Engineer: The target is a phasin domain-containing protein from Chlamydiota: MEPVNPNQPPSYNQEFNQSVELFAKSFQGYQEAGFDAQKRQYEKVMNESLTIMKQAAGAMVNSHLQNLRNQLSDDLGKYMQHPDASTKAKIQEDINQLRNSSH

The starting binder is a nanobody: DVQLVESGGGLVQPGGSLRLSCAASESIRGFLRMAWYRQGPGEQRELVAVIYAPIIVNYADSVKGRFTISRDNAKNMVYLLMSNLRPEDTAVYYCNRTINGPWGQGTQVTVSS

Modelled complex:
């Protein structure tokens, strides 16, 4: 019986998909939070999720996912400067595109 | 830089429970992310559970409702409580704060009748 290779990399597709869902959960939490400290914690999770998406898409050499993640990152920046229904809707559409494009 | 040491694995029958422990060499209070992974023979390492301090957890679909990740900042410990174990849960389990390693030795979980 062959031993497990502890240096074998994780499934980057799984990491990407889970990070999309963590972003979505934290974006919802950010919008629902009643206090700035809670909002800052959700913002940190959103940013870490975007970092993991970037790392995973890069490791998969998947430019389509890289572009979609970059679009989400840019739209989050716009939302943070001017939070309104339009900027929120763009983030929701970006999340949907990421869900539909990843497996 | 930080060392993470897994323990608590063993041989268990289907339907049984185990609690895995991840001991950190430094304070984990500043760690945003902690995760458990597993890897079976010939398999890719799979993300099983992730906890972002203090309020967001997520799980692989295959373990939802059966596994619980938690952290204890005072003890510098992260835990994975595994319930209703199945043969397909057999793997070496690892904890990590990143997706790229370095990886420790892990702890073997074997579910067999």

Where does it sit?

Analyst: On a mostly helical surface. Numbering each chain sequentially, without an antibody scheme, CDR2 covers target L22, Y42 and V45, while CDR3 meets target Y12, I52 and Q55. R33 in CDR1 forms a salt bridge with target E15, and the framework reaches the target's N-terminal loop. All structures and binding outcomes here are predicted, not measured.

Engineer: The first step is L32V in CDR1 with A53L, I55L and I56L in CDR2. What do the old residues touch, and what happens?

Analyst: L32 lies against target K44 and E48, A53 grazes target Q41, I55 meets target Y42, and I56 spans target L22, S26, Y42 and V45. Predicted affinity increases greatly, making this the working design. V32 keeps the same partners, L53 reaches target Q41 and V45, L55 adds target Q41, and L56 settles against target L22, K25 and S26. The leucines probably cover these helices better, though no single mutation can be credited.

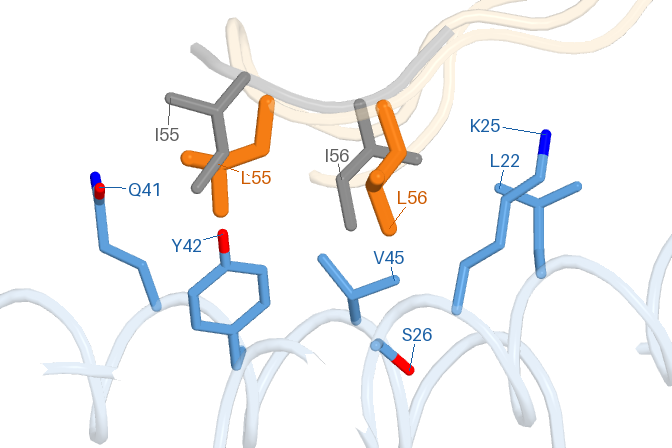
I56L and I55L, with old side chains in gray, new ones in orange, and target residues including L22, K25, Q41 and Y42 in blue. In every panel, a dashed line is a polar contact in that particular model; the discussion ignores those that don't recur across predictions.

Engineer: Next come R33H, Y52W, L53N and I99F. R33 pairs with target E15, Y52 and L53 share target V45, and I99 nestles among target Y12, E15, I52, Q55 and A56.

Analyst: The variant is a far poorer predicted binder, with no reliable placement on the target. Losing the salt bridge while enlarging two interface residues may be responsible.

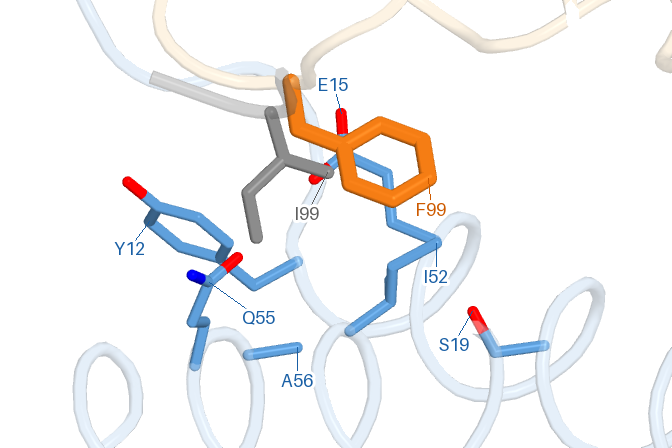
I99F, shown with target Y12, E15, I52 and Q55.

Engineer: What about R33Y, V57E, N58L and I99Y? R33 and I99 both meet target E15 and I52, V57 brushes target K25, and N58 rests on target Q18 and L22.

Analyst: Predicted affinity decreases sharply, and the pose is too uncertain to read. As in the previous step, rings replace R33 and I99, which could be a shared cause.

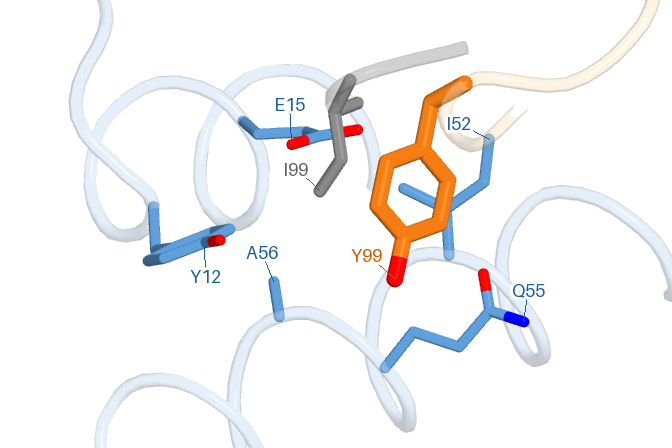
I99Y beside target Y12, I52, Q55 and A56.

Engineer: And F31I, M34L, V57T and I99V? F31 and M34 have no stable partners, V57 skims target K25, and I99 sits between target Y12 and I52.

Analyst: This is predicted to bind much more weakly. T57 makes a backbone hydrogen bond to target K25, but V99 retains only target Y12 and E15, and L53 loses target Q41 and V45. Valine may be too short to fill the space isoleucine occupies.

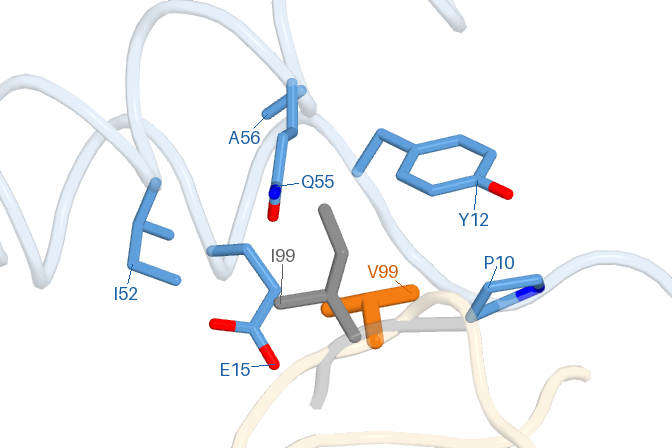
I99V among target Y12, E15, I52 and A56.

Engineer: Now take F31I, V57I, T98D and N100L. In CDR3, N100 hydrogen-bonds to target Y12. F31 and T98 hold nothing steadily, and V57 just reaches target K25.

Analyst: These mutations are predicted to boost binding, and all enter the working design. L100 lies against target Y12 and Q55, and D98 hydrogen-bonds to that glutamine, while I31 and I57 make no lasting contact. Framework Y37 and Q44 gain contacts with the target's loop as L47 loses target Q14 and Q18. A nonpolar side chain plausibly suits the tyrosine ring, but its contribution isn't isolated.

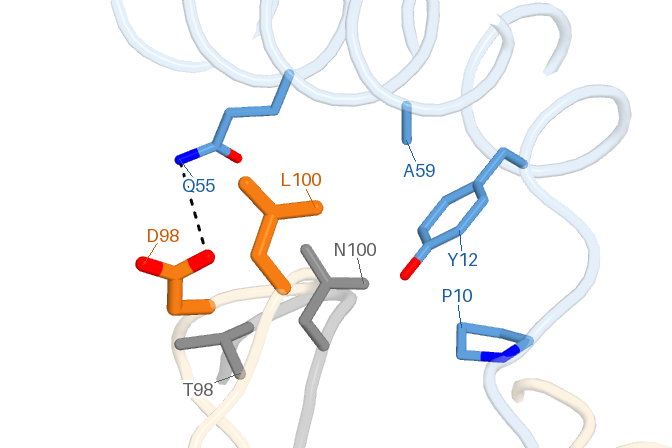
N100L and T98D with target Y12, Q55 and A59.

Engineer: R29S and M34L change CDR1 residues that have no steady hold on the target. Do they matter?

Analyst: Predicted affinity decreases. Neither new residue engages the target. Binder Q44 and D98 lose hydrogen bonds while CDR2 gains some packing, so the contacts give no clear explanation.

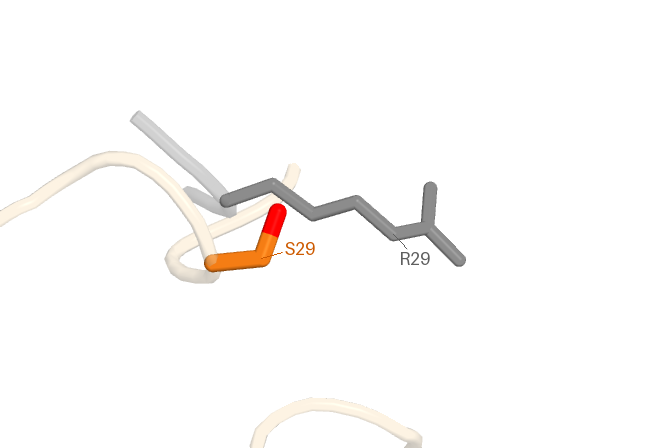
R29S, with no target residue near enough to be drawn.

Engineer: Suppose M34L comes with I99V. M34 has no regular partner, while I99 touches target Y12, E15, Q55 and A56.

Analyst: That is a poorer predicted binder. V99 no longer reaches target A56, D98 loses its hydrogen bond, and L100 leaves target Y12. Shortening this side chain may loosen the surrounding CDR3.

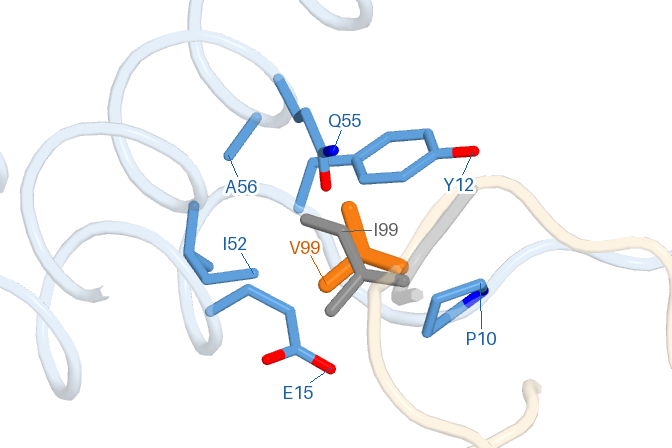
I99V near target Y12, E15, Q55 and A56.

Engineer: What happens with L53R, L55I, D98S and I99A? L53 meets target Q41 and K44, L55 target Q41 and Y42, and both D98 and I99 engage target Q55.

Analyst: They are predicted to diminish binding severely, and no dependable pose emerges. Alanine would remove much of I99's packing surface, and arginine might repel target K44.

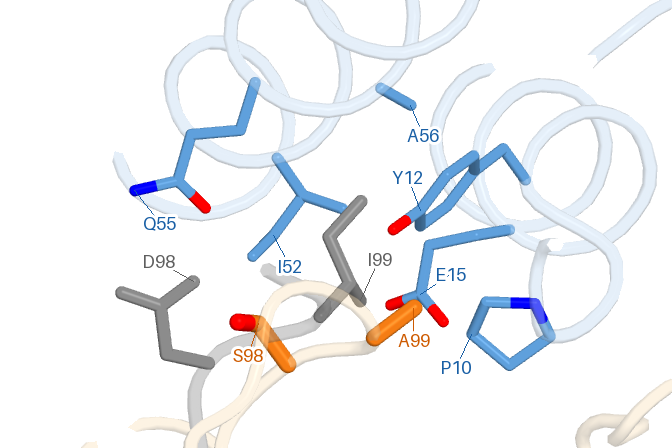
I99A and D98S with target Y12, I52 and Q55.

Engineer: How about M34L with P54E in CDR2? Neither old residue keeps a contact with the target.

Analyst: The pair is predicted to bind more tightly and joins the working design. Neither L34 nor E54 holds the target, but binder R45 gains target P10, L53 gains target V45, and L56 gains target S26. Any benefit seems indirect. M34L also appears in poorer variants, which hints at P54E without isolating it.

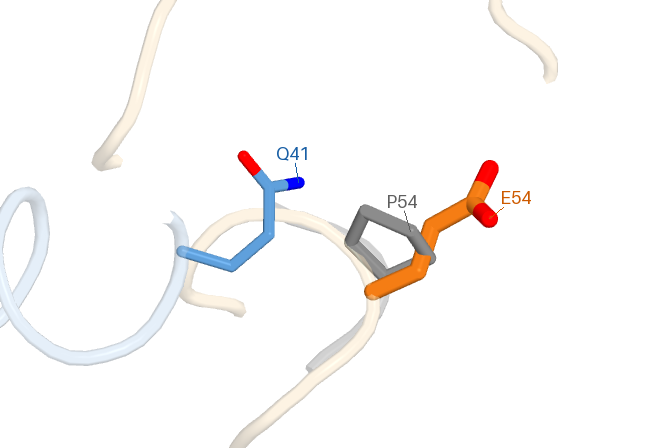
P54E alongside target Q41.

Engineer: Consider R33K, L53I, L55F and L100M. R33 bridges to target E15 and touches target E48 and I52. L53 and L55 share target Q41, and L100 covers target Y12 and Q55.

Analyst: Predicted affinity decreases steeply. K33 preserves the salt bridge but loses target E48, I53 and F55 both lose target Q41, and M100 hardly reaches target Y12. Binder I99 also sheds contacts. Keeping the charge is apparently insufficient when packing thins across the site.

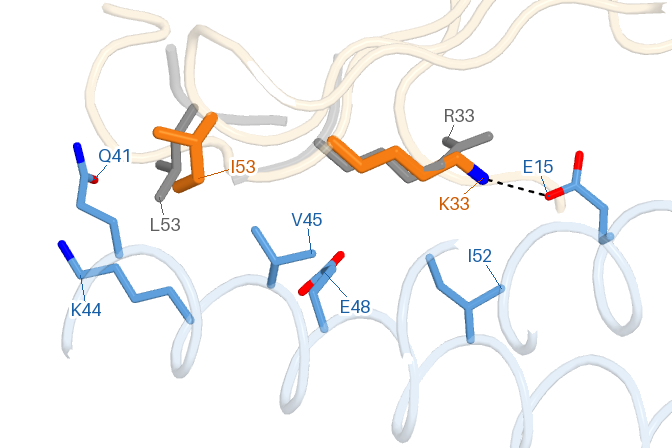
R33K and L53I with target E15, Q41, V45 and E48.

Engineer: Then V32L, Y52S, L53P and L55F? V32, Y52 and L53 all lean on target V45, and L55 on target Q41 and Y42.

Analyst: It is a much poorer predicted binder, and it docks differently. F55 moves to the target patch around Y12 and I52, P53 to target P10 and E15, and L32 toward target Q18 and L22, while S52 only grazes target I52. Stripping away the packing around target V45 may undo the original arrangement.

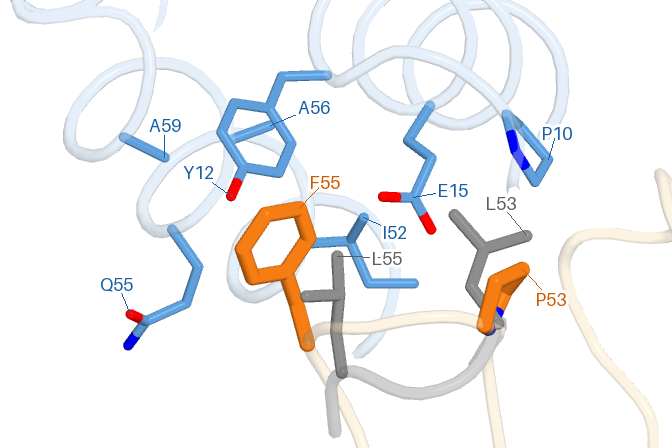
L55F and L53P near target P10, Y12, E15 and I52, with the old binder laid onto the new pose.

Engineer: What of R33I, L55T, L56Y and I99V? R33 and I99 share target E15 and I52, L55 meets target Q41 and Y42, and L56 target K25 and S26.

Analyst: Binding is predicted to be far weaker, again in an altered pose. I33 lands on target K44 and V45, Y56 hydrogen-bonds to target K25, and T55 and V99 lack stable contacts. The lost salt bridge may have helped orient the binder.

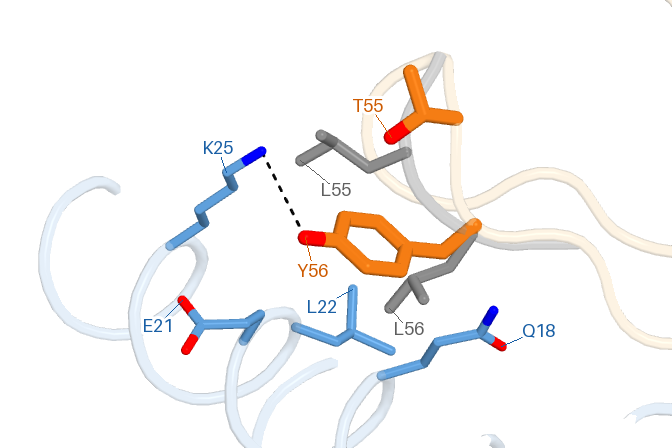
L56Y and L55T with target E21, L22 and K25, the old binder superposed on the new pose.

Engineer: Next are L53A, L55I, D98T and L100A. L53 spans target Q41, K44 and V45, L55 touches target Q41 and Y42, D98 now only brushes target Q55, and L100 covers target Y12 and Q55.

Analyst: There is a large decrease in predicted affinity. I55 adds target V45, but A53 makes only glancing contact, and T98 and A100 hold nothing. The alanines are probably too small to replace the leucines at either end of the site.

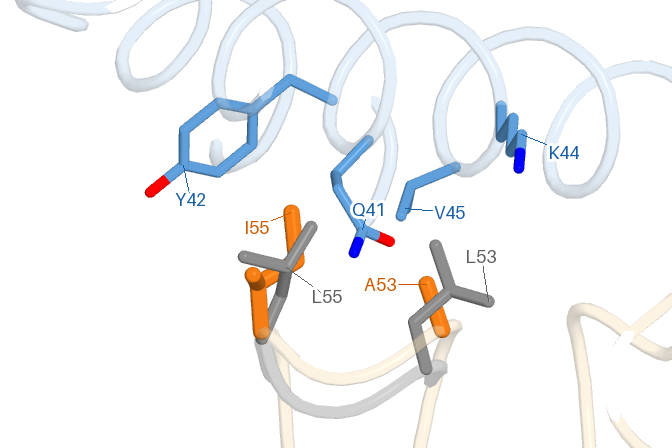
L55I and L53A facing target Q41, Y42, K44 and V45.

Engineer: And N58S with L100Y? N58 now has no consistent partner, and L100 rests on target Y12 and Q55.

Analyst: This is predicted to bind more weakly. Y100 keeps both partners and adds a hydrogen bond to the backbone of target Q55, while S58 skims target Q18 and L22. The framework gains hydrogen bonds too, although L53 loses target K44. The contacts don't readily explain the decrease.

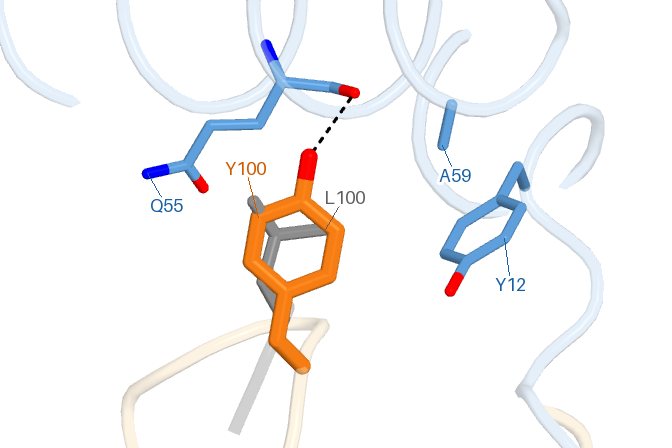
L100Y beside target Y12, Q55 and A59.

Engineer: How do Y52F, L53D, L56I and I99L fare? Y52 touches target L22 and V45, L53 target Q41, K44 and V45, L56 target K25 and S26, and I99 the patch around target Y12 and I52.

Analyst: They are predicted to diminish binding greatly. D53 forms a salt bridge with target K44 but gives up leucine's packing. F52 and L99 keep their partners, and I56 shifts toward target Y42 and V45. The new charge pair may not repay the lost nonpolar contact and the cost of shedding water.

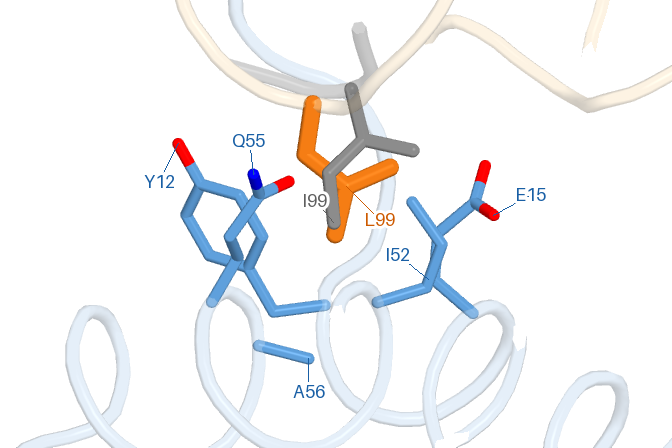
I99L amid target Y12, E15, I52, Q55 and A56.

Engineer: Take Y52F, L55I, D98F and I99P. Y52 meets target L22 and V45, L55 target Q41 and Y42, and D98 grazes target Q55. I99's partners include target Q55 and A56.

Analyst: The result is a far poorer predicted binder. F52 adds target E48, I55 adds target V45, and F98 finds target I52, but P99 loses target Q55 and A56. Proline's shorter reach and constrained backbone may suit CDR3 badly.

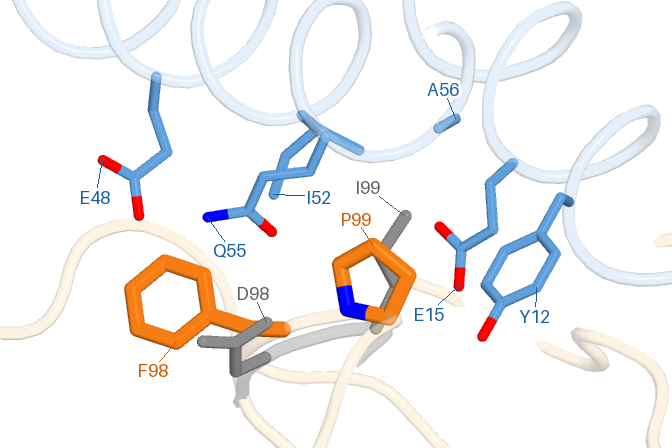
I99P and D98F with target Y12, I52, Q55 and A56.

Engineer: What about R33P, Y52L, L55Y and N58V? R33 pairs with target E15, Y52 lies on target L22 and V45, L55 on target Q41 and Y42, and N58 has no fixed contact.

Analyst: Predicted affinity decreases heavily, leaving no trustworthy pose. Proline cannot make the salt bridge and might distort CDR1, though the other mutations could contribute.

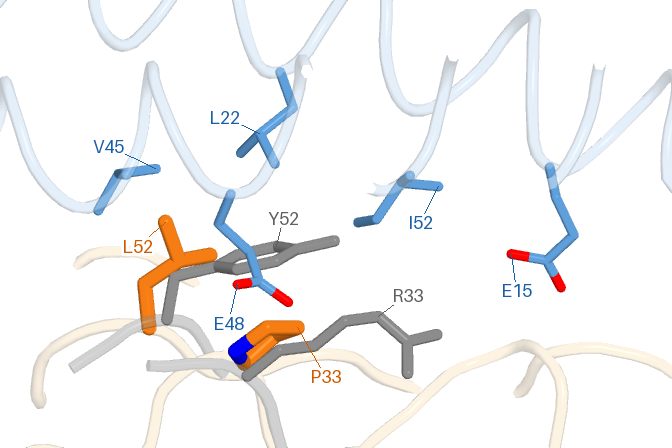
Y52L and R33P near target E15, L22 and V45, with the variant laid onto the earlier design's pose.

Engineer: And Y52F, L53I, L55M and L100Y? Y52 and L53 share target V45, with L53 also on target K44. L55 touches target Q41 and Y42, and L100 target Y12 and Q55.

Analyst: This set is predicted to bind much more weakly. F52 adds target E48 and Y100 again bonds to the backbone of target Q55, but I53 loses target K44 and M55 loses target Q41. Side-chain shape may matter here, or Y52's hydroxyl, but the contacts leave the cause open.

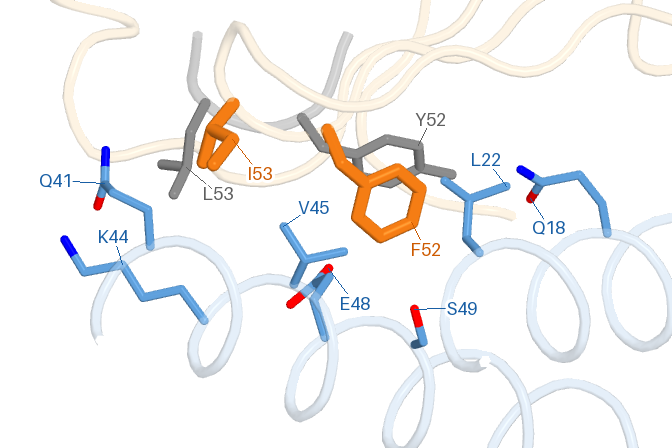
Y52F and L53I with target L22, Q41, K44, V45 and E48.

Engineer: What follows from R33K, Y52H, L53F and I99L? R33 bridges to target E15, Y52 and L53 rest on target V45, and I99 reaches from target Y12 to I52 and Q55.

Analyst: Predicted affinity decreases substantially. H52 and F53 keep the same partners, but K33 touches only target E48, and L99 loses target I52 and Q55 while gaining target P10. Lysine and leucine each preserved more in another variant, so they seem to be unreliable substitutes at these positions.

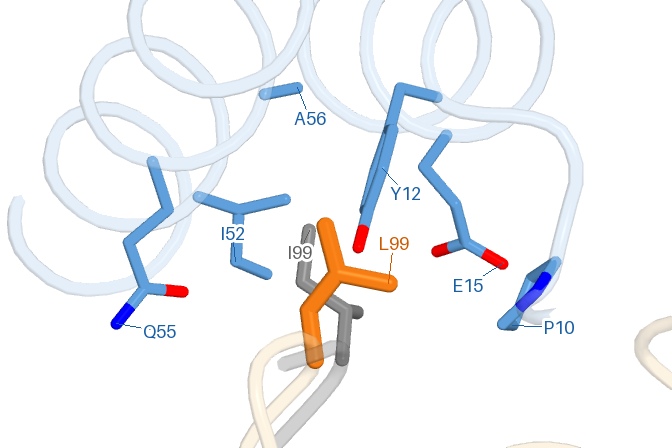
I99L with target P10, Y12, E15, I52 and Q55.

Engineer: Which design comes out best overall?

Analyst: The working design reached with M34L and P54E, which also carries F31I, L32V, A53L, I55L, I56L, V57I, T98D and N100L. Its interface is confidently modelled, and it is predicted to bind far more tightly than the start: DVQLVESGGGLVQPGGSLRLSCAASESIRGIVRLAWYRQGPGEQRELVAVIYLELLINYADSVKGRFTISRDNAKNMVYLLMSNLRPEDTAVYYCNRDILGPWGQGTQVTVSS

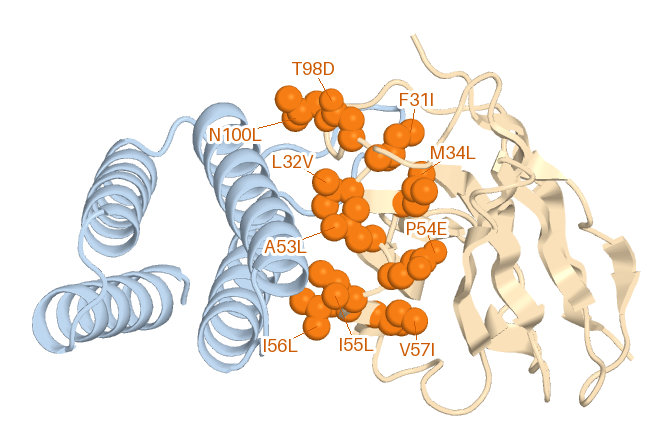
The whole final complex, with the target pale blue, the binder pale orange, and side chains that differ from the start as orange spheres.

Engineer: So what does this target want from a binder?

Analyst: The predictions favor a charged anchor with well-fitted nonpolar packing around it. Binder R33 supplies the salt bridge to target E15, which framework Y37 also hydrogen-bonds, while binder Q44 and R45 hold the target's loop. In CDR3, they favor isoleucine at 99, spanning target Y12, I52 and A56, and leucine at 100 against target Y12 and Q55. In CDR2, they favor Y52 over target L22 and V45, with leucines at 53, 55 and 56 along the helices.

They disfavor variants that replace R33, Y52 or I99, or that shrink, charge or reshape those leucines, although these mutations always come in combination. An added hydrogen bond or salt bridge is no assurance of higher predicted affinity, especially when packing is lost with it.